# Side-chain substitutions in a minibinder against a Bet v I/major latex protein

Target, a Bet v I/Major latex protein domain-containing protein from Mesangiospermae: MLGQLSHETEVKVGAGKAWELYGTLKLVLLAKQEFSHTICDVLEGDGGVGTVIKLNFGSLSYTEKYAKVDHERRVKETEAIEGGFLDMGLSLYRLRFEVIGKDEEESCVIKSTIEYEVADGASFDVSIISIKQLADMAEVAKKHLTASASAK

Starting binder, 68 residues: SKEEKREILRQAEKLLRELEESGFKDKEALEELRDVIREVRESEDPPPDLIWYAAFLIAVARHLAKNQ

Predicted complex (target, then binder):
Amino acid sequence: MLGQLSHETEVKVGAGKAWELYGTLKLVLLAKQEFSHTICDVLEGDGGVGTVIKLNFGSLSYTEKYAKVDHERRVKETEAIEGGFLDMGLSLYRLRFEVIGKDEEESCVIKSTIEYEVADGASFDVSIISIKQLADMAEVAKKHLTASASAK
Amino acid sequence: SKEEKREILRQAEKLLRELEESGFKDKEALEELRDVIREVRESEDPPPDLIWYAAFLIAVARHLAKNQ
């Protein structure tokens, strides 16, 4: 069973500035600063394809890998490769982050998407999967980006 | 919010009692649930990330209990 959730956040900065945050490890650094109940460790990589991040929520942990970082289209995809919801019955847990906007505009949309698949025969309550943390991340990012733009 | 605080505490405290009475064996999950209940209770107006974290721990613990 395949499922998808998404959230869009409008930000009054150019898409390039938003992508500097979302398309690099700067997003991880901001998340570490702003969310006290999520521990993020970069295990491999510098933010490009193949970067591996370990995430902890109390005793629940999972590892994700950056499967796609497309700087031209401003799309990043991460995939869970170990732990977390995979241990609870998912066969797929993928995040997609998109920055949508024209370079000449001082406005863009941050779109966050969760794609998931429940493994055949697994009993997984999909209501556990929530877009809220990614939506909250986008609001934190919006605040950070607009404050940075003003300081310039 | 205060309303979110009351509701999340009601759910978490009820779940904790049920798990303790049923002999739920994941002691780390129990300890995490106790810790988040304390943190939420001590916060007059819990921020959104704490409410999310509490709801997440409740959901995970329910899932683990159902499959134990």

The target site combines loop residues (Phe35 to Thr38, Gly58, Ser59), strand residues (Phe57, Leu60) and helical residues (Phe85, Met88, Ile128, Lys132, Gln133, Asp136). The binder meets it mainly with helix 3, while Glu32 and Glu39 on helix 2 hydrogen-bond to target Ser59 and His37, respectively.

All structures and binding outcomes here are computed, not measured. Each mutant is compared with the parent, the best design up to that point.

## Leu50→Val

Binder Leu50, on helix 3, rests against target His37. What does a shorter side chain do?

Prediction: The modelled interaction stays about the same. Valine only grazes His37, suggesting that this packing contributes little.

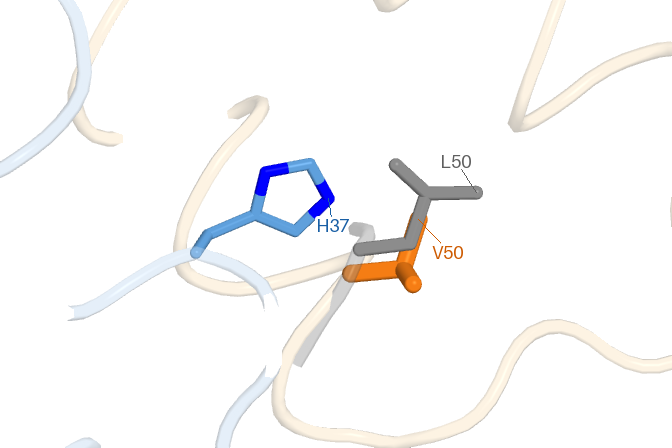
Leu50→Val beside target His37, with the old side chain gray, the new one orange and target residues blue. Throughout, dashed lines are the polar contacts of just the one model drawn; the text goes by what most predictions agree on, which may be fewer bonds.

## Leu50→His

What if the same leucine, next to target His37, becomes a polar ring?

Prediction: Binding is expected to be essentially unchanged. Histidine keeps the contact and hydrogen-bonds to target Ser36, while binder His63 picks up target Phe124. The new bond may only replace one with water.

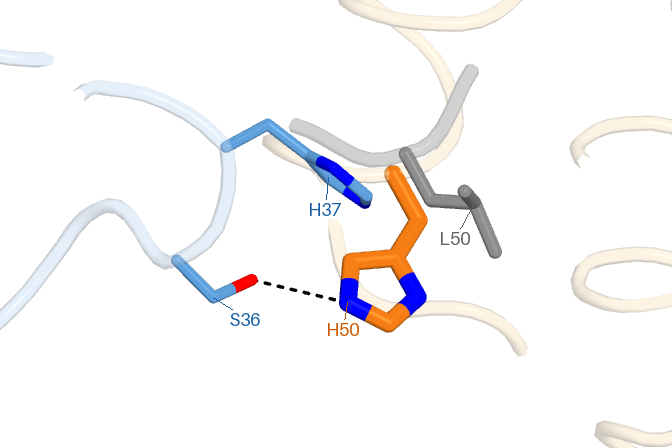
Leu50→His with target Ser36 and His37.

## His63→Asn

Binder His63, late in helix 3, contacts target Met88. How does a small amide fare?

Prediction: The mutant is about as likely to bind, by the model. Asparagine still reaches Met88, so the ring seems dispensable. Elsewhere, gains by binder Asp49 and Trp52 may offset losses by Glu32, Tyr53 and Phe56.

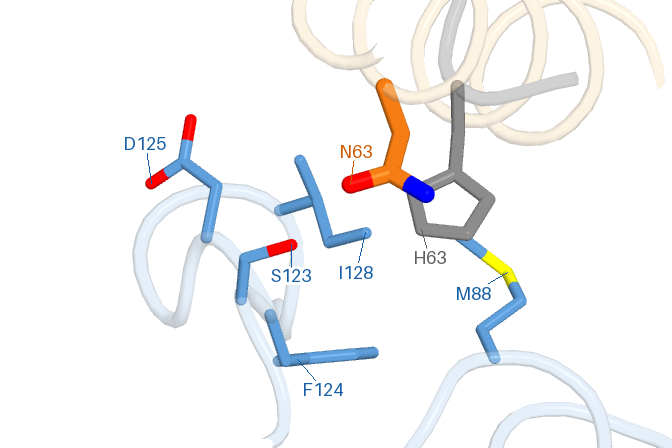
His63→Asn with target Met88, Phe124 and Ile128.

## Ala59→Trp

Binder Ala59, on helix 3, sits against target Ile128. What happens with tryptophan here?

Prediction: This mutant is expected to be a much weaker binder. No reliable bound arrangement emerges. The large indole probably cannot fit where a methyl group meets the target helix.

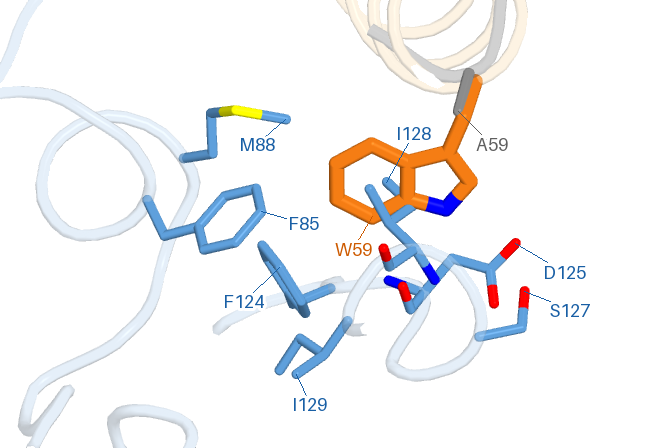
Ala59→Trp laid onto the parent's pose, with target Phe85, Met88 and Ile128.

## Glu28→Leu

Binder Glu28, on helix 2, just brushes target Ser59. Does a nonpolar replacement matter?

Prediction: The complex is predicted to be about equally stable. Leucine packs against Ser59, but a small polar loop residue presumably offers little hydrophobic surface to bury.

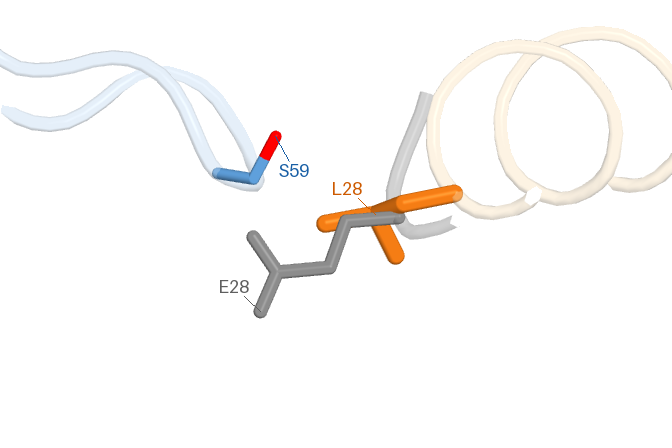
Glu28→Leu beside target Ser59.

## Phe56→Val

Binder Phe56, midway along helix 3, meets target Phe57, Leu60 and Phe85. What does valine do in this hydrophobic patch?

Prediction: Modelled binding hardly shifts. Valine retains only Leu60, and binder Glu39 gains packing against target His37. The aromatic ring appears to be unnecessary.

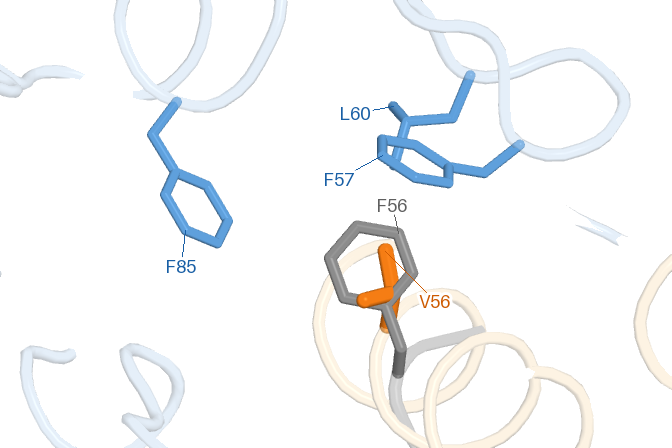
Phe56→Val with target Phe57, Leu60 and Phe85.

## Trp52→Leu

Binder Trp52, on helix 3, lies against target Phe57 and Gln133. How does leucine compare?

Prediction: The mutant is expected to bind about as well. Leucine keeps Gln133 and trades Phe57 for target Lys132, whose hydrocarbon stem may provide substitute packing.

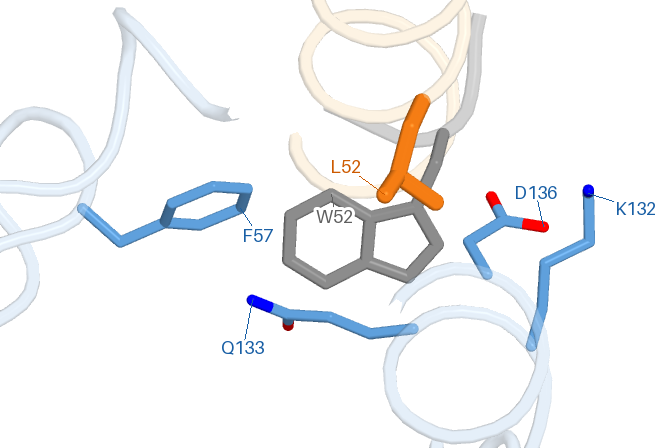
Trp52→Leu with target Phe57, Lys132, Gln133 and Asp136.

## Asp49→Glu

Binder Asp49, early in helix 3, touches target Phe35. What follows from lengthening the acid?

Prediction: The modelled interaction is little changed. Glutamate scarcely reaches Phe35. Binder Glu32 loses its hydrogen bonds to target Ser59, and Leu50 loses target His37. Meanwhile, binder Tyr53 bonds to the target Gly58 backbone and His63 gains target Phe124 and Ile128, perhaps compensating.

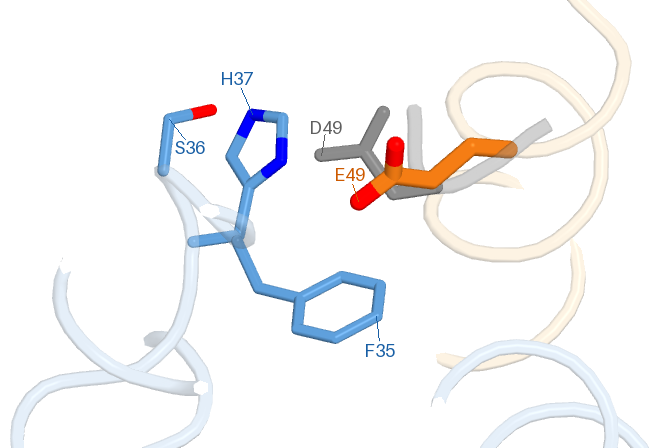
Asp49→Glu with target Phe35, Ser36 and His37.

## Asp49→Arg

Suppose this aspartate beside target Phe35 becomes long and positively charged. How does the complex respond?

Prediction: The substitution is predicted to destabilize it. The model finds no dependable placement for the binder. Since glutamate is tolerated, losing the negative charge or adding so much bulk may be responsible.

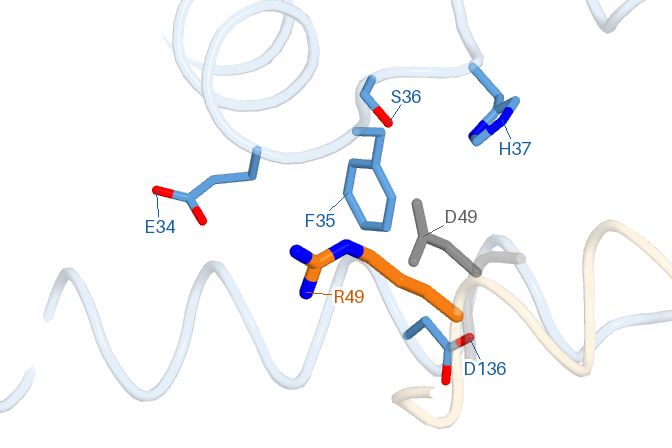
Asp49→Arg with target Glu34, Phe35, Ser36, His37 and Asp136.

## Ala59→His

Binder Ala59 faces target Ile128. What is the effect of histidine, a smaller ring than tryptophan?

Prediction: By the model, this mutant is less likely to bind. Its position on the target is uncertain. Imidazole is probably still too large, and its polarity would suit isoleucine poorly.

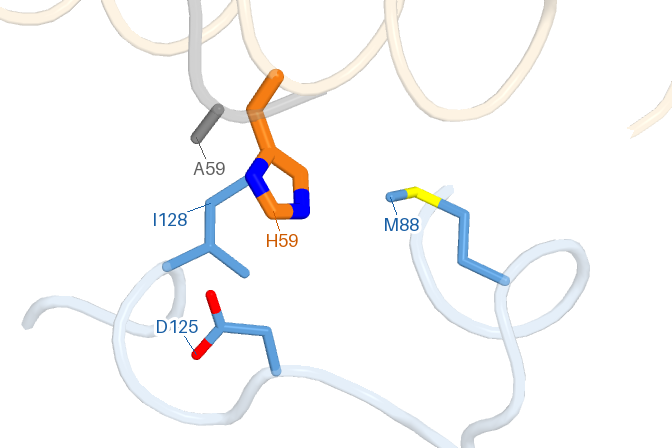
Ala59→His with target Met88, Asp125 and Ile128.

## Ala59→Val

How does a compact, nonpolar valine compare with binder Ala59 against target Ile128?

Prediction: The modelled interaction gets weaker, with no well-defined complex. Every larger residue tried here does worse, pointing to limited space. Valine's lower helix propensity may add to the cost.

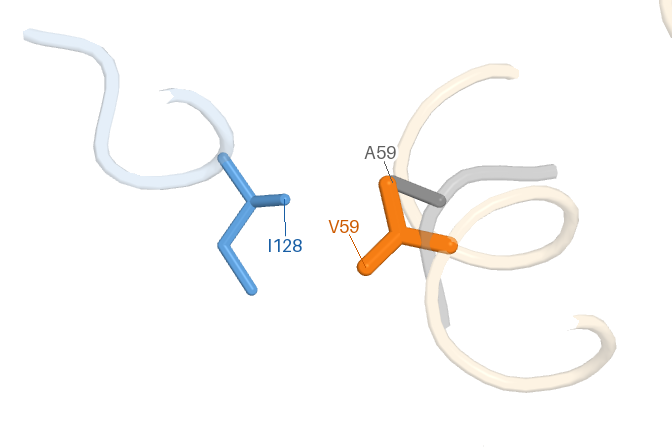
Ala59→Val beside target Ile128.

## His63→Trp

What happens when binder His63, against target Met88, becomes a larger aromatic?

Prediction: Tryptophan is predicted to weaken binding, and the bound geometry is unresolved. Because the smaller asparagine is tolerated, crowding is a plausible cause.

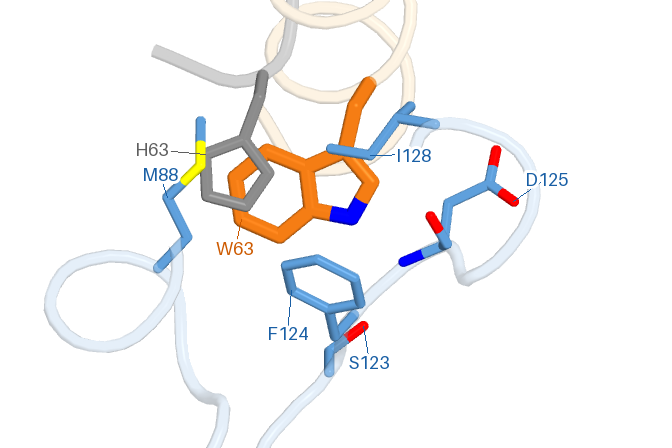
His63→Trp with target Met88, Phe124 and Ile128.

## Phe56→Leu

Binder Phe56 contacts target Phe57, Leu60 and Phe85. What does leucine do among them?

Prediction: The mutant is expected to be a stronger binder and becomes the parent. Leucine keeps the same partners, so the contacts alone do not explain the gain. It may fit more comfortably than phenylalanine while reaching farther than valine.

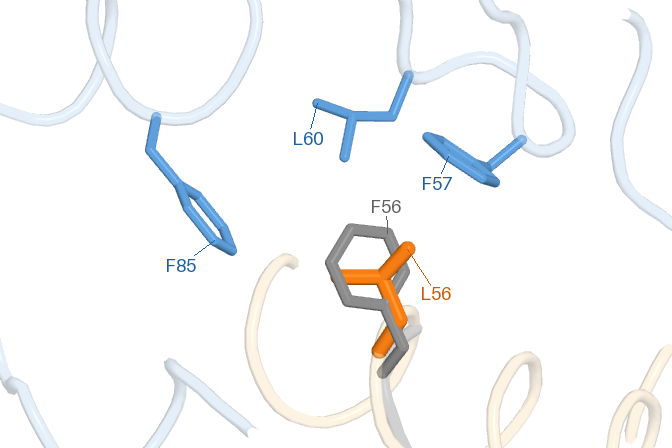
Phe56→Leu with target Phe57, Leu60 and Phe85.

## Ala29→Leu

Binder Ala29, on helix 2, has no consistent contact with the target. Does enlarging it make a difference?

Prediction: The substitution is predicted to stabilize the complex and is carried forward with Leu56. Leu29 only skims target Ser59. Farther away, binder Trp52 leaves target Phe57, packs against Phe35 and Asp136, and hydrogen-bonds to Asp136. The benefit may be indirect, through the way the binder's helices settle.

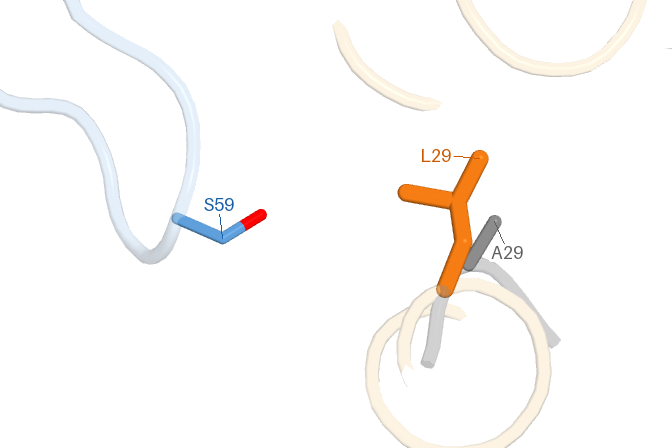
Ala29→Leu near target Ser59.

## Leu50→Phe

In the new parent, binder Leu50 still contacts target His37. What does phenylalanine do there?

Prediction: No clear change in binding is expected, so leucine stays. Phenylalanine packs against His37, but binder Glu39 loses its hold on that residue and Leu56 loses target Phe57. Position 50 seems permissive.

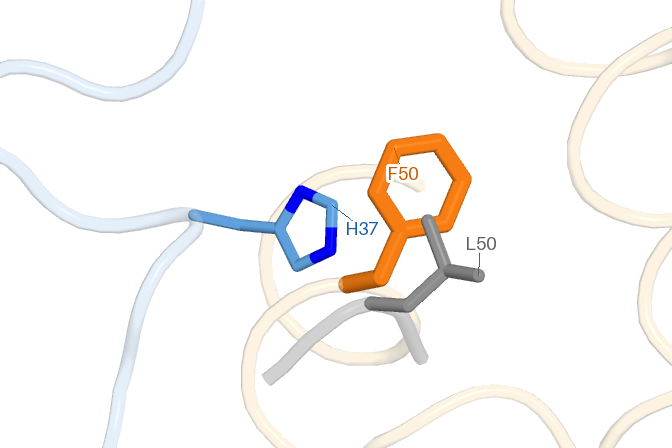
Leu50→Phe beside target His37.

## Asp49→Tyr

Binder Asp49 now touches target Phe35 and His37 and hydrogen-bonds to the backbone of Ser36 and His37. How does tyrosine fare?

Prediction: The modelled interaction gets far weaker. Tyrosine keeps the packing but loses the backbone bonds, which probably anchor the binder to this loop. Binder Glu39 and Leu50 also lose packing on His37. New contacts from binder Glu32 and Trp52 apparently cannot compensate.

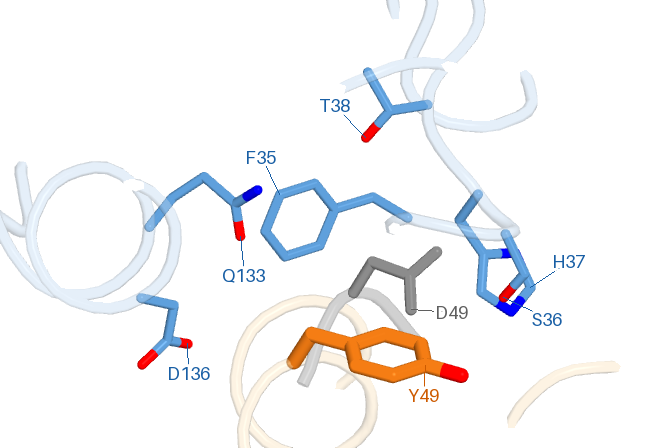
Asp49→Tyr with target Phe35, Ser36, His37 and Thr38.

## Tyr53→Trp

Binder Tyr53, on helix 3, lies against target Phe57 and Gly58. What comes of a broader ring?

Prediction: Tryptophan is predicted to strengthen binding, and this mutant becomes the parent. It keeps those contacts, adds target His37 and hydrogen-bonds to the Phe57 backbone. Binder Trp52 regains Phe57, though Glu39 and Leu56 shed some packing. The indole probably helps by combining a wide face with a well-placed NH donor.

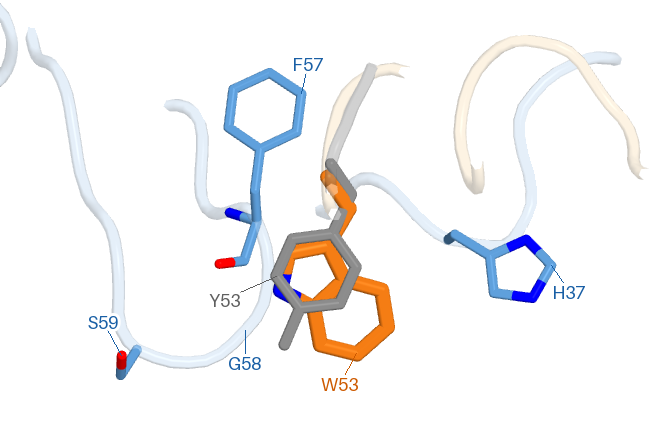
Tyr53→Trp with target His37, Phe57, Gly58 and Ser59.

## Asp49→Thr

Binder Asp49 still packs against target Phe35 and His37 and bonds to the Ser36 and His37 backbone. What if it becomes small, polar and uncharged?

Prediction: The mutant is much less likely to bind, by the model. Threonine retains only Phe35, and binder Trp52 loses target Phe35 and Asp136, despite added packing by binder Glu28 and Leu56. A hydroxyl apparently cannot replace the carboxylate, which is well suited to accepting bonds from backbone NH groups.

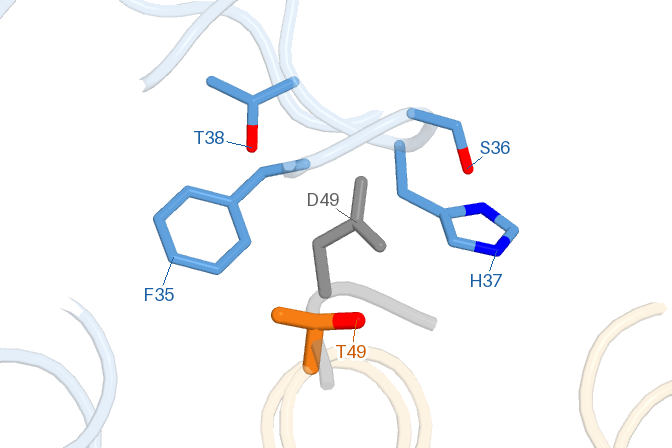
Asp49→Thr with target Phe35, Ser36, His37 and Thr38.

## Ala29→Leu + Tyr53→Trp + Phe56→Leu

The best design combines these substitutions. It is expected to be a far stronger binder than the starting design, and its interface is predicted with confidence.

Final sequence: SKEEKREILRQAEKLLRELEESGFKDKELLEELRDVIREVRESEDPPPDLIWWAALLIAVARHLAKNQ

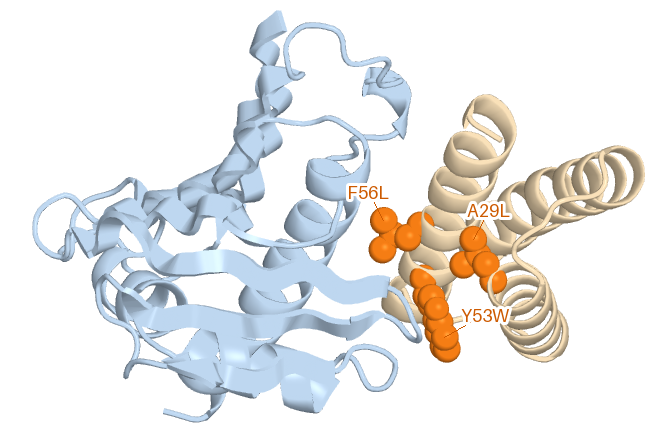
The final complex, with the target pale blue, the binder pale orange and the substituted side chains as orange spheres.

## What the target wants from a binder

The predictions favor an acid at binder position 49, with aspartate gripping the backbone of target Ser36 and His37. Glutamate is tolerated in the starting design, whereas arginine, tyrosine and threonine are disfavored where tried.

Along helix 3, they favor tryptophan at 53, spanning target His37, Phe57 and Gly58, and leucine at 56 against target Phe57 and Phe85. Binder Leu57 and Val60 cover target Leu60. Binder Trp52 reaches target Phe35, Phe57, Gln133 and Asp136, although leucine serves about as well in the starting design. On helix 2, leucine is preferred to alanine at 29, probably for indirect reasons.

Polar contacts complete the modelled interface, though none is tested by substitution: binder Glu32 with target Ser59, Glu39 with target His37, and Glu4 in a salt bridge with target Lys132.

Binder positions 28 and 50 accept the changes tried without predicted gain. Bulk is best avoided toward the end of helix 3, where the predictions favor alanine at 59 against target Ile128 and a modest side chain, histidine or asparagine, at 63 beside target Met88.